The target is di-trans,poly-cis-decaprenylcistransferase from Actinomycetota, or possibly one domain of that enzyme. The site spans a β-strand and the loops and helices around it, a surface with both hydrophobic and charged side chains.

Target sequence: MAGASSLSHVLLCAGTVAQWAATSPDEWRARINVVAQAAIGGGAAWATLVPTAAGTALDAESIRQQLISACGGVRYAEKIVMLPTGGVTVIVDVCADGKERIAAGATAVGASGEITEDRLAAALSAPAPNEPDLVIVLGPATQMPASLVWELAYAELVFFDADWHALDAEHLEMAIDDFTRRDRRFGGVDS

The starting design is a 64-residue minibinder: MLILPGLVVTVTPIADGIYRMRIRPDDDDDDDDDDDLSERNQFIIAFLEQQGDEEFAELLRRIR

Folding the sequences together gives this model.
Amino acid sequence: MAGASSLSHVLLCAGTVAQWAATSPDEWRARINVVAQAAIGGGAAWATLVPTAAGTALDAESIRQQLISACGGVRYAEKIVMLPTGGVTVIVDVCADGKERIAAGATAVGASGEITEDRLAAALSAPAPNEPDLVIVLGPATQMPASLVWELAYAELVFFDADWHALDAEHLEMAIDDFTRRDRRFGGVDS
Amino acid sequence: MLILPGLVVTVTPIADGIYRMRIRPDDDDDDDDDDDLSERNQFIIAFLEQQGDEEFAELLRRIR
């Protein structure tokens, strides 16, 4: 029975830009499918993938072009948007610097008016209509990836002691199950 | 190190090698006397200043 889910947008922070640049087209397609299936299982229509650590600008553009040519991606500004089977939209943002992401968003918003928190949040999440509800990090809980700045205040963060090469559906499903269990239990006042 | 002045970091093991983390303002700190800044911006500014990134913290101070 499909009830209303509080999960709408999952963000996965996994892999360095260098590791992404070394990821084959077959592996990209498989990993995008893993991300999409886990998001569907949690009731989310949106998933965003960001790297944990920076690489070169040449690597970043090479990754974007590979996602376009081999994974059916469509460019949206500096992001690549994919619509794998199952009705989830997957966004790949090849930017490992959360400060640069905020600065770019502020520049874009400021071109058309006052920079407000709501307008900046919308610009950072675009084309997704909502900010991430859940942030999953592949890496040690003792180190915050530089790609995560805006997300730190309100999202739930789940860390897996695993590497980009070991990403599988079980990791994502466990984090999503933990999130949905807590949301079920905390059914208090919601105006 | 994830110990930040004025912020509370909660780490909860979910399973072996899997941790949930939440970072929130200290509830003893109910100081919201900067009307120009949201709680999110104040939180992120504190985080960036702890990391030594004063220039970027100043950028965020201009967001309404």

Nothing here was measured: the structures are computed, and every statement about binding is inferred from them. Each mutant is built on the best design so far and compared with it.

## Mutant 1: strand and helix

What happens when the binder takes I18E, E39K and R40M together?

Prediction: The complex is destabilized, and no reliable binding pose emerges.

In the starting design, Ile18 on the binder's second strand rests against the target's Phe160 and Met174, greasy neighbours for a charged glutamate. Binder Arg40, in the first helix, lies against the target's Trp150, Ala153 and Tyr154 and forms salt bridges with its Glu117 and Glu131. Methionine is long but has no charge to offer them. Binder Glu39 has no regular partner to lose. Either of the first two changes could be responsible, and the starting design stays.

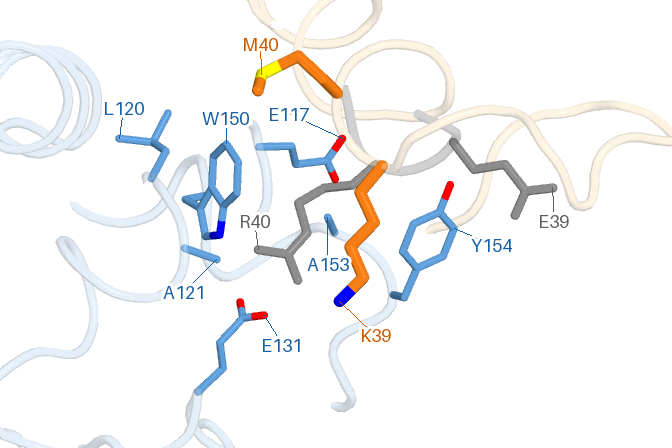
R40M and E39K near the target's Glu117, Glu131, Trp150 and Tyr154, with old side chains in gray, new ones in orange and target residues in blue. Here and below, any dashes link polar atoms that lie close in one sampled model; the text goes by what most predictions agree on, which may be fewer bonds.

## Mutant 2: both helices and a strand

How does the design respond to R24Y, R40V and F56D?

Prediction: These substitutions are expected to hurt, and again the binder's placement is uncertain.

Valine is too short and too neutral to replace binder Arg40 between the target's glutamates. Phe56, in the binder's second helix, sits against the target's Lys99, Ile102 and Ala103, and aspartate would put a charge on that largely nonpolar patch. Binder Arg24 makes no consistent contact at this stage. Positions 40 and 56 are the likelier culprits, and the mutant is dropped.

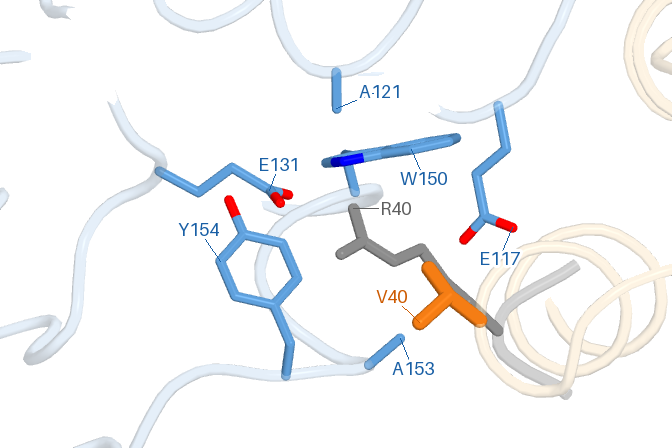
R40V with the target's Glu117, Glu131, Trp150 and Tyr154.

## Mutant 3: along the helices

What do Q42K, I45V and R62Q do?

Prediction: Computed binding stays about level.

The binder's helical positions 42 and 45 have no lasting contact with the target before or after. Binder Arg62 only grazes the target's Ile115, and glutamine gives up that touch. Little interface is at stake, which probably explains the result. None of the three is kept.

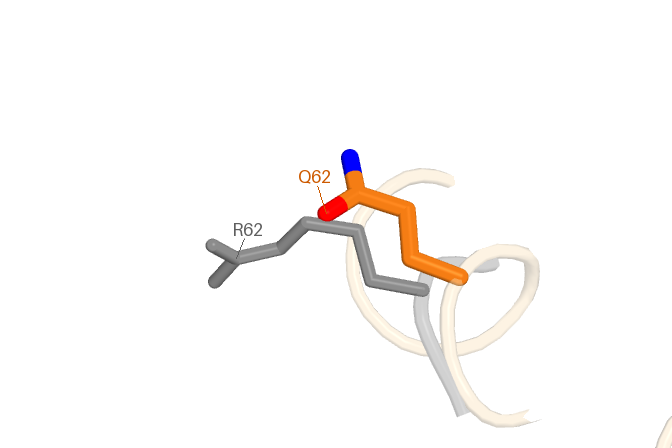
R62Q, with no target residue near enough to be drawn.

## Mutant 4: the first helix

Where do E39I, N41Q and F47Y take the design?

Prediction: The trio is predicted to stabilize the complex.

Where binder Glu39 had no partner, Ile39 now leans on the target's Tyr154, a natural pairing of a branched hydrocarbon with an aromatic ring. Binder Tyr47 keeps the old phenylalanine's contact with the target's Leu152 and also reaches Val149. At binder position 41, a faint touch on the target's Trp150 becomes a faint touch on Glu117. Wider coverage of the target's hydrophobic loop is a plausible reason for the gain, though no single substitution can claim it. All three are carried forward in the new best design so far.

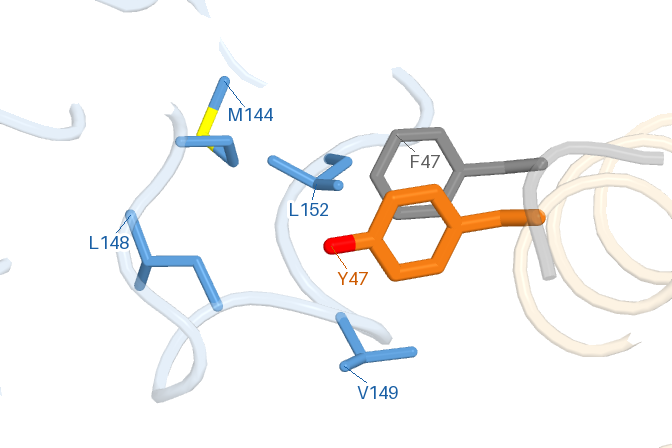
F47Y among the target's Met144, Leu148, Val149 and Leu152.

## Mutant 5: two arginines

What follows from R40W and R64N?

Prediction: Computed binding goes down.

Binder Trp40 lies against the same target residues as the arginine did, including Trp150 and Tyr154, but the salt bridges to Glu117 and Glu131 vanish, as does a backbone hydrogen bond to Tyr154. That suggests bulk cannot stand in for charge here. The binder's tail loosens too: Arg64 rested on the target's Glu114 and made a backbone hydrogen bond with Ile115, while Asn64 merely brushes that stretch. Both losses may contribute, and both arginines stay.

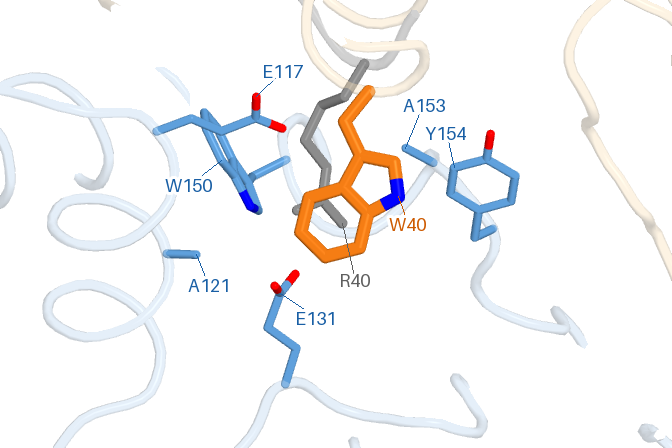
R40W beside the target's Glu117, Glu131, Trp150 and Tyr154.

## Mutant 6: the second strand

How does the binder fare with Y19V, M21N and R22W?

Prediction: The effect is negative, and the binder settles in a different pose.

Binder Tyr19 and Met21 make backbone hydrogen bonds with the target's Phe159 and Leu157, pairing strand with strand. Both side chains cover the target's Ala141, and Met21 also meets Met144, Leu157 and Phe159. Binder Arg22 adds a salt bridge to the target's Glu156. None of the replacements holds a contact. Backbone bonds need no particular side chain, so the pairing may depend on hydrophobic support that small valine and polar asparagine fail to give. The mutant is discarded.

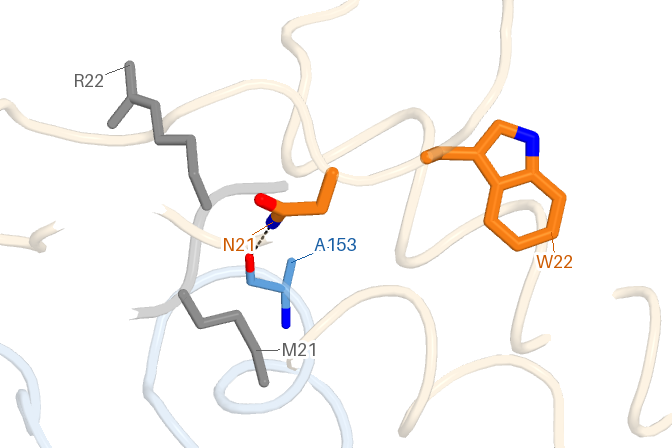
M21N and R22W near the target's Ala153, with the old binder laid onto the new pose.

## Mutant 7: two hydrophobic positions

What is the effect of I14L and F43V?

Prediction: This pair is expected to help by a large margin.

Leu14, on the binder's first strand, touches the target's Asp178 just as isoleucine did. Val43, in the first helix, keeps the phenylalanine's contacts with the target's Leu152 and Ala153. Further away, binder Met1 now meets the target's Ala141, and binder Leu2 gains a backbone hydrogen bond to Ala141 and packing against Thr142, while binder Met21 slips off the target's Leu157.

A smaller side chain at 43 may let the helix sit more comfortably, but the contacts do not really account for so large a gain. Both substitutions join the best design so far.

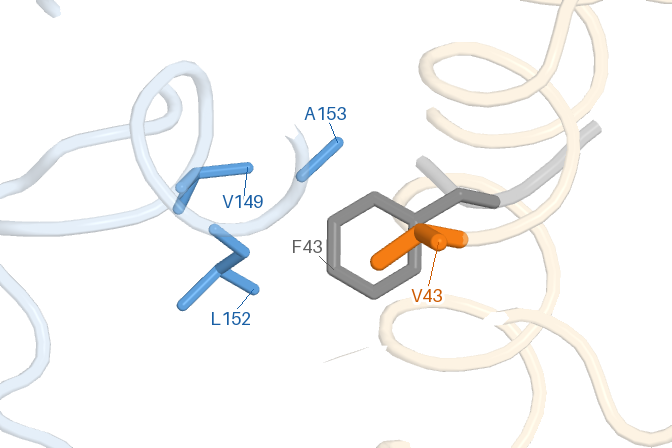
F43V facing the target's Val149, Leu152 and Ala153.

## Mutant 8: binder loops

Do G6N, D27P and D36G change anything?

Prediction: No appreciable shift in binding is expected.

All three sit in binder loops and lack a stable target contact in either form. Removing two negative charges and altering backbone flexibility apparently matters little there, and the substitutions are left behind.

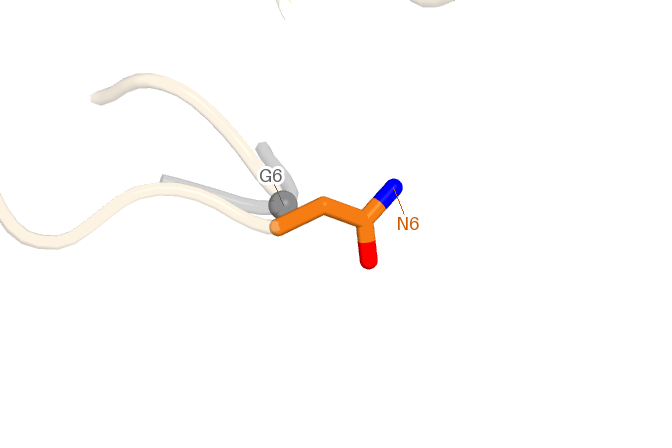
G6N, with no target residue close enough to show.

## Mutant 9: the ends and a loop

What comes of M1L, D33R and R62Q?

Prediction: The net effect is neutral.

Binder Met1 rests on the target's Ala141, whereas the shorter leucine only skims Ala141 and Thr142. Binder Leu2 also lets go of the target's Met144. Binder positions 33 and 62 engage nothing either way. The N-terminal packing seems able to loosen at little cost, and the best design so far is unchanged.

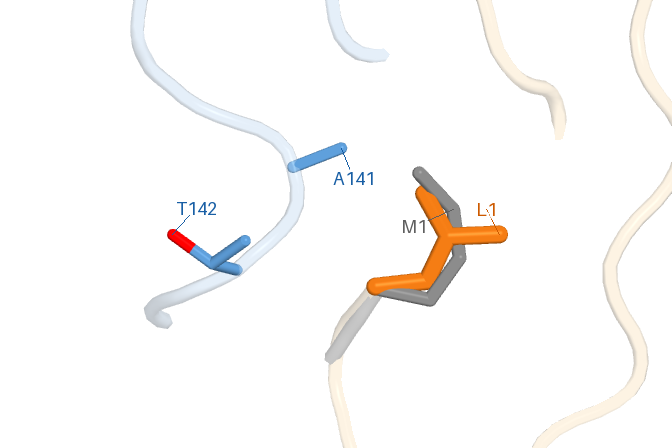
M1L next to the target's Ala141 and Thr142.

## Mutant 10: size and charge

How do L14F, R22D and V43A play out?

Prediction: Computed binding drops sharply.

Binder Ala43 loses the target's Leu152 and scarcely reaches Ala153, so it may be too small for the spot that valine fills. Binder Asp22 forfeits the salt bridge with the target's Glu156 and puts a negative charge in its place. Binder Phe14 keeps the target's Asp178 and adds Val158, but more contact need not mean a better fit. The binder's N-terminus also leaves the target's Ala141 and Gln143. The blame cannot be divided, and none of the three is kept.

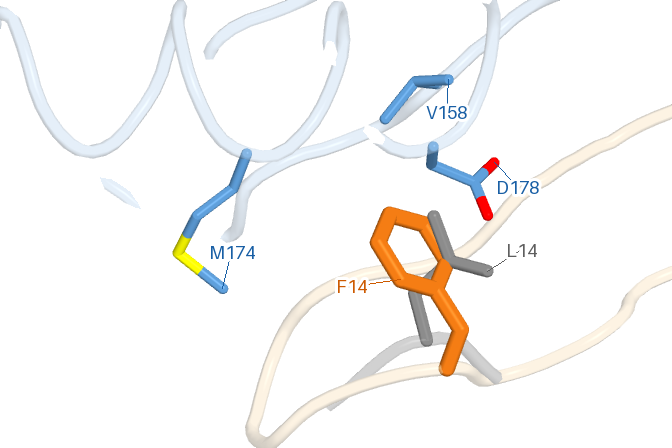
L14F among the target's Val158, Met174 and Asp178.

## Mutant 11: loop, strand and helix

What about L4I, T10E and Q50S?

Prediction: The complex is about as stable as before.

None of these binder positions holds a target contact, old or new. Elsewhere, binder Met21 regains the target's Leu157, while binder Met1 and Leu2 release Ala141, backbone hydrogen bond included. That hints that the N-terminal hold is dispensable and does not by itself explain mutant 7 or mutant 10. The design stays as it was.

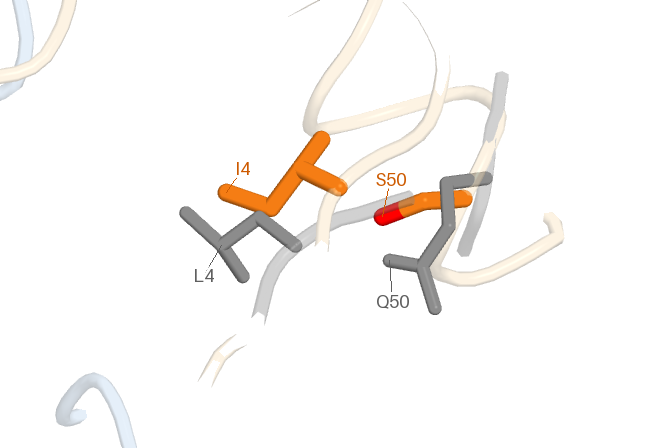
L4I and Q50S, with no target residue near enough to appear.

## Mutant 12: the N-terminus and second helix

What happens with M1L, G6N and E54P?

Prediction: The substitutions neither help nor hurt noticeably.

Binder Leu1 again makes only glancing contact with the target's Ala141 and Thr142, and binder Leu2 loses Met144. Binder Arg40 picks up a backbone hydrogen bond to the target's Tyr154. Asn6 and Pro54 of the binder have no target partners. Proline often disrupts helices, but position 54 is near the start of one, where it is more easily accommodated. Nothing is carried forward.

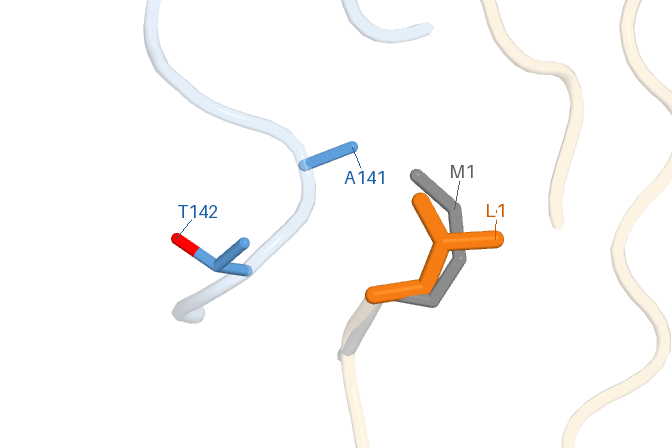
M1L alongside the target's Ala141 and Thr142.

## Mutant 13: the N-terminal loop

How does the interface take I3H and L4I?

Prediction: Computed binding is essentially unchanged.

Neither binder position engages the target before or after. Binder Met1 and Leu2 come away from the target's Ala141 and Thr142, and binder Met21 picks up Leu157, much as in mutant 11. The pair is not adopted.

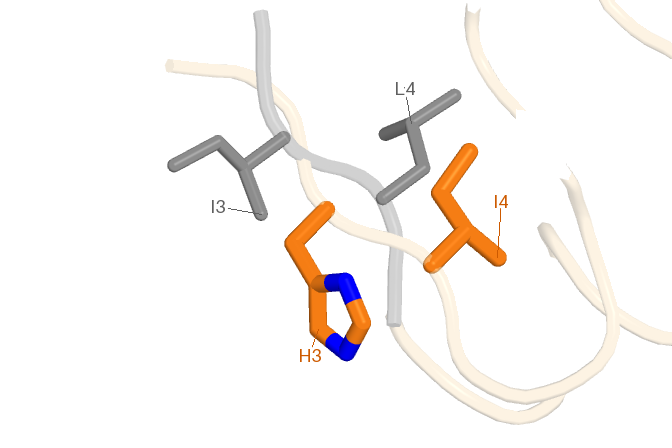
I3H and L4I, with no target residue within drawing distance.

## Mutant 14: two arginines and a tyrosine

What do M1R, A15R and F56Y bring?

Prediction: Overall, binding is expected to hold steady.

Binder Arg15 reaches the target where alanine did not, lying against Met174 and forming a salt bridge with Asp178. Binder Tyr56 retains the target's Lys99 and Ala103 but loses Ile102. Binder Arg1 trades the target's Ala141 for a light touch on Thr142, and Leu2 loses several of its holds on the same loop. Gains and losses may cancel, or each may be minor. The best design so far stands.

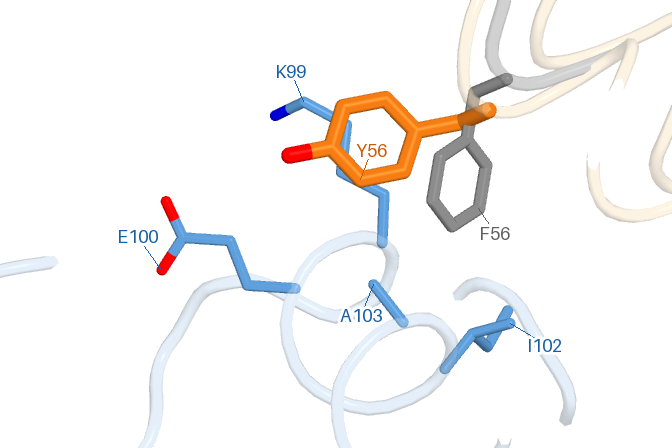
F56Y by the target's Lys99, Glu100, Ile102 and Ala103.

## Mutant 15: neighbours in the first helix

What is the result of R40E and Q41A?

Prediction: The pair is predicted to destabilize the complex.

Binder Glu40 still touches the target's Ala153 and Tyr154, but it loses Trp150 and the salt bridges, and sets its negative charge near the target's Glu117. Binder Ala41 just brushes Glu117, as glutamine did. The charge reversal is therefore the likelier cause, consistent with every other mutant that replaces Arg40. The mutant is set aside.

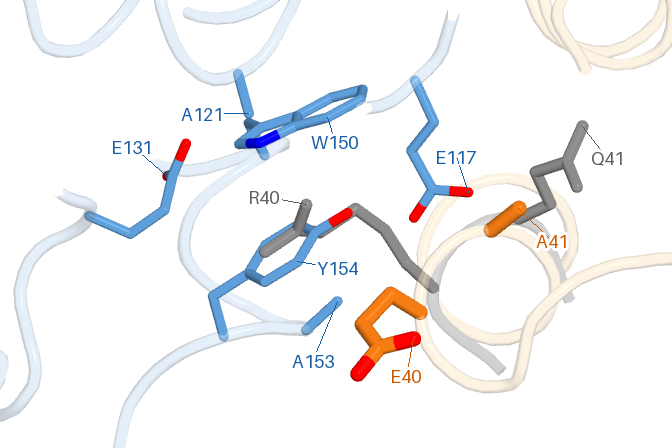
R40E and Q41A near the target's Glu117, Glu131, Trp150 and Tyr154.

## Mutant 16: two shorter side chains

How do R22A and I44V affect the design?

Prediction: There is no clear change in computed binding.

Binder Ala22 gives up the salt bridge with the target's Glu156, but also removes a positive charge from beside the target's Arg182, so the two effects may offset. The loss of this bridge alone thus seems unlikely to explain mutants 6 and 10. Binder Val44 keeps the target's Val149 and loses Trp150, while binder Arg40 gains hydrogen bonds involving Trp150 and Tyr154, and binder Leu48 reaches Val149. Neither substitution is kept.

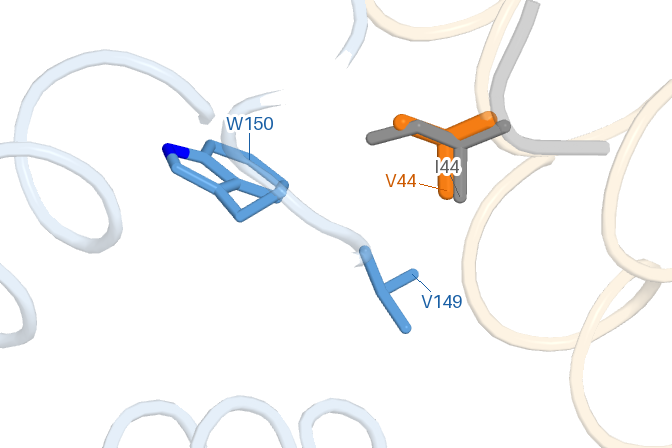
I44V against the target's Val149 and Trp150.

## What the predictions favor

The best design overall is mutant 7, which carries I14L, E39I, N41Q, F43V and F47Y. It is predicted to bind far better than the start, with a confidently modelled interface.

Final sequence: MLILPGLVVTVTPLADGIYRMRIRPDDDDDDDDDDDLSIRQQVIIAYLEQQGDEEFAELLRRIR

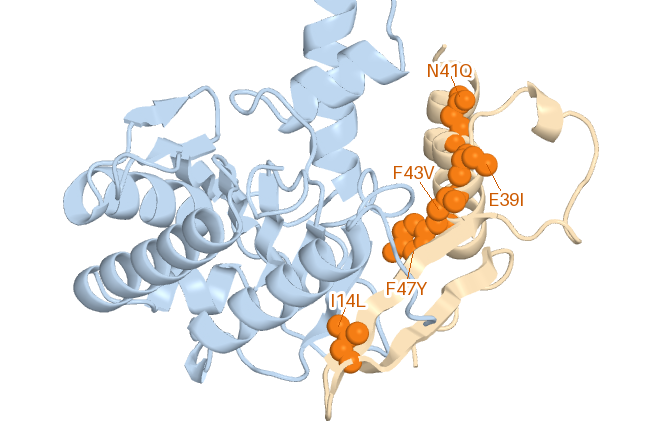
The final complex, with the target in pale blue, the binder in pale orange and side chains that differ from the start as orange spheres.

Because substitutions came in groups, advice on single positions is inference. The predictions favor a binder strand paired with the target's Leu157 to Asp161, supported by hydrophobic side chains at binder positions 18, 19 and 21, with leucine at 14 nearby. They favor arginine at binder position 40, bridging the target's Glu117 and Glu131: mutants with methionine, valine, tryptophan or glutamate there all fare worse.

Around that arginine, the target's loop from Val149 to Tyr154 appears to want well-sized hydrophobic or aromatic partners: isoleucine at binder position 39, valine at 43, isoleucine or valine at 44 and tyrosine at 47. An aromatic ring at binder position 56 suits the target's Lys99 and Ala103, and Arg64 is worth keeping beside the target's Glu114.

The predictions argue against acidic residues at binder positions 18, 22, 40 and 56, against small or polar replacements at 19 and 21, and against pairing a bulkier 14 with alanine at 43. The binder's N-terminus and the loop positions away from the target tolerate the changes tried but show no predicted gain.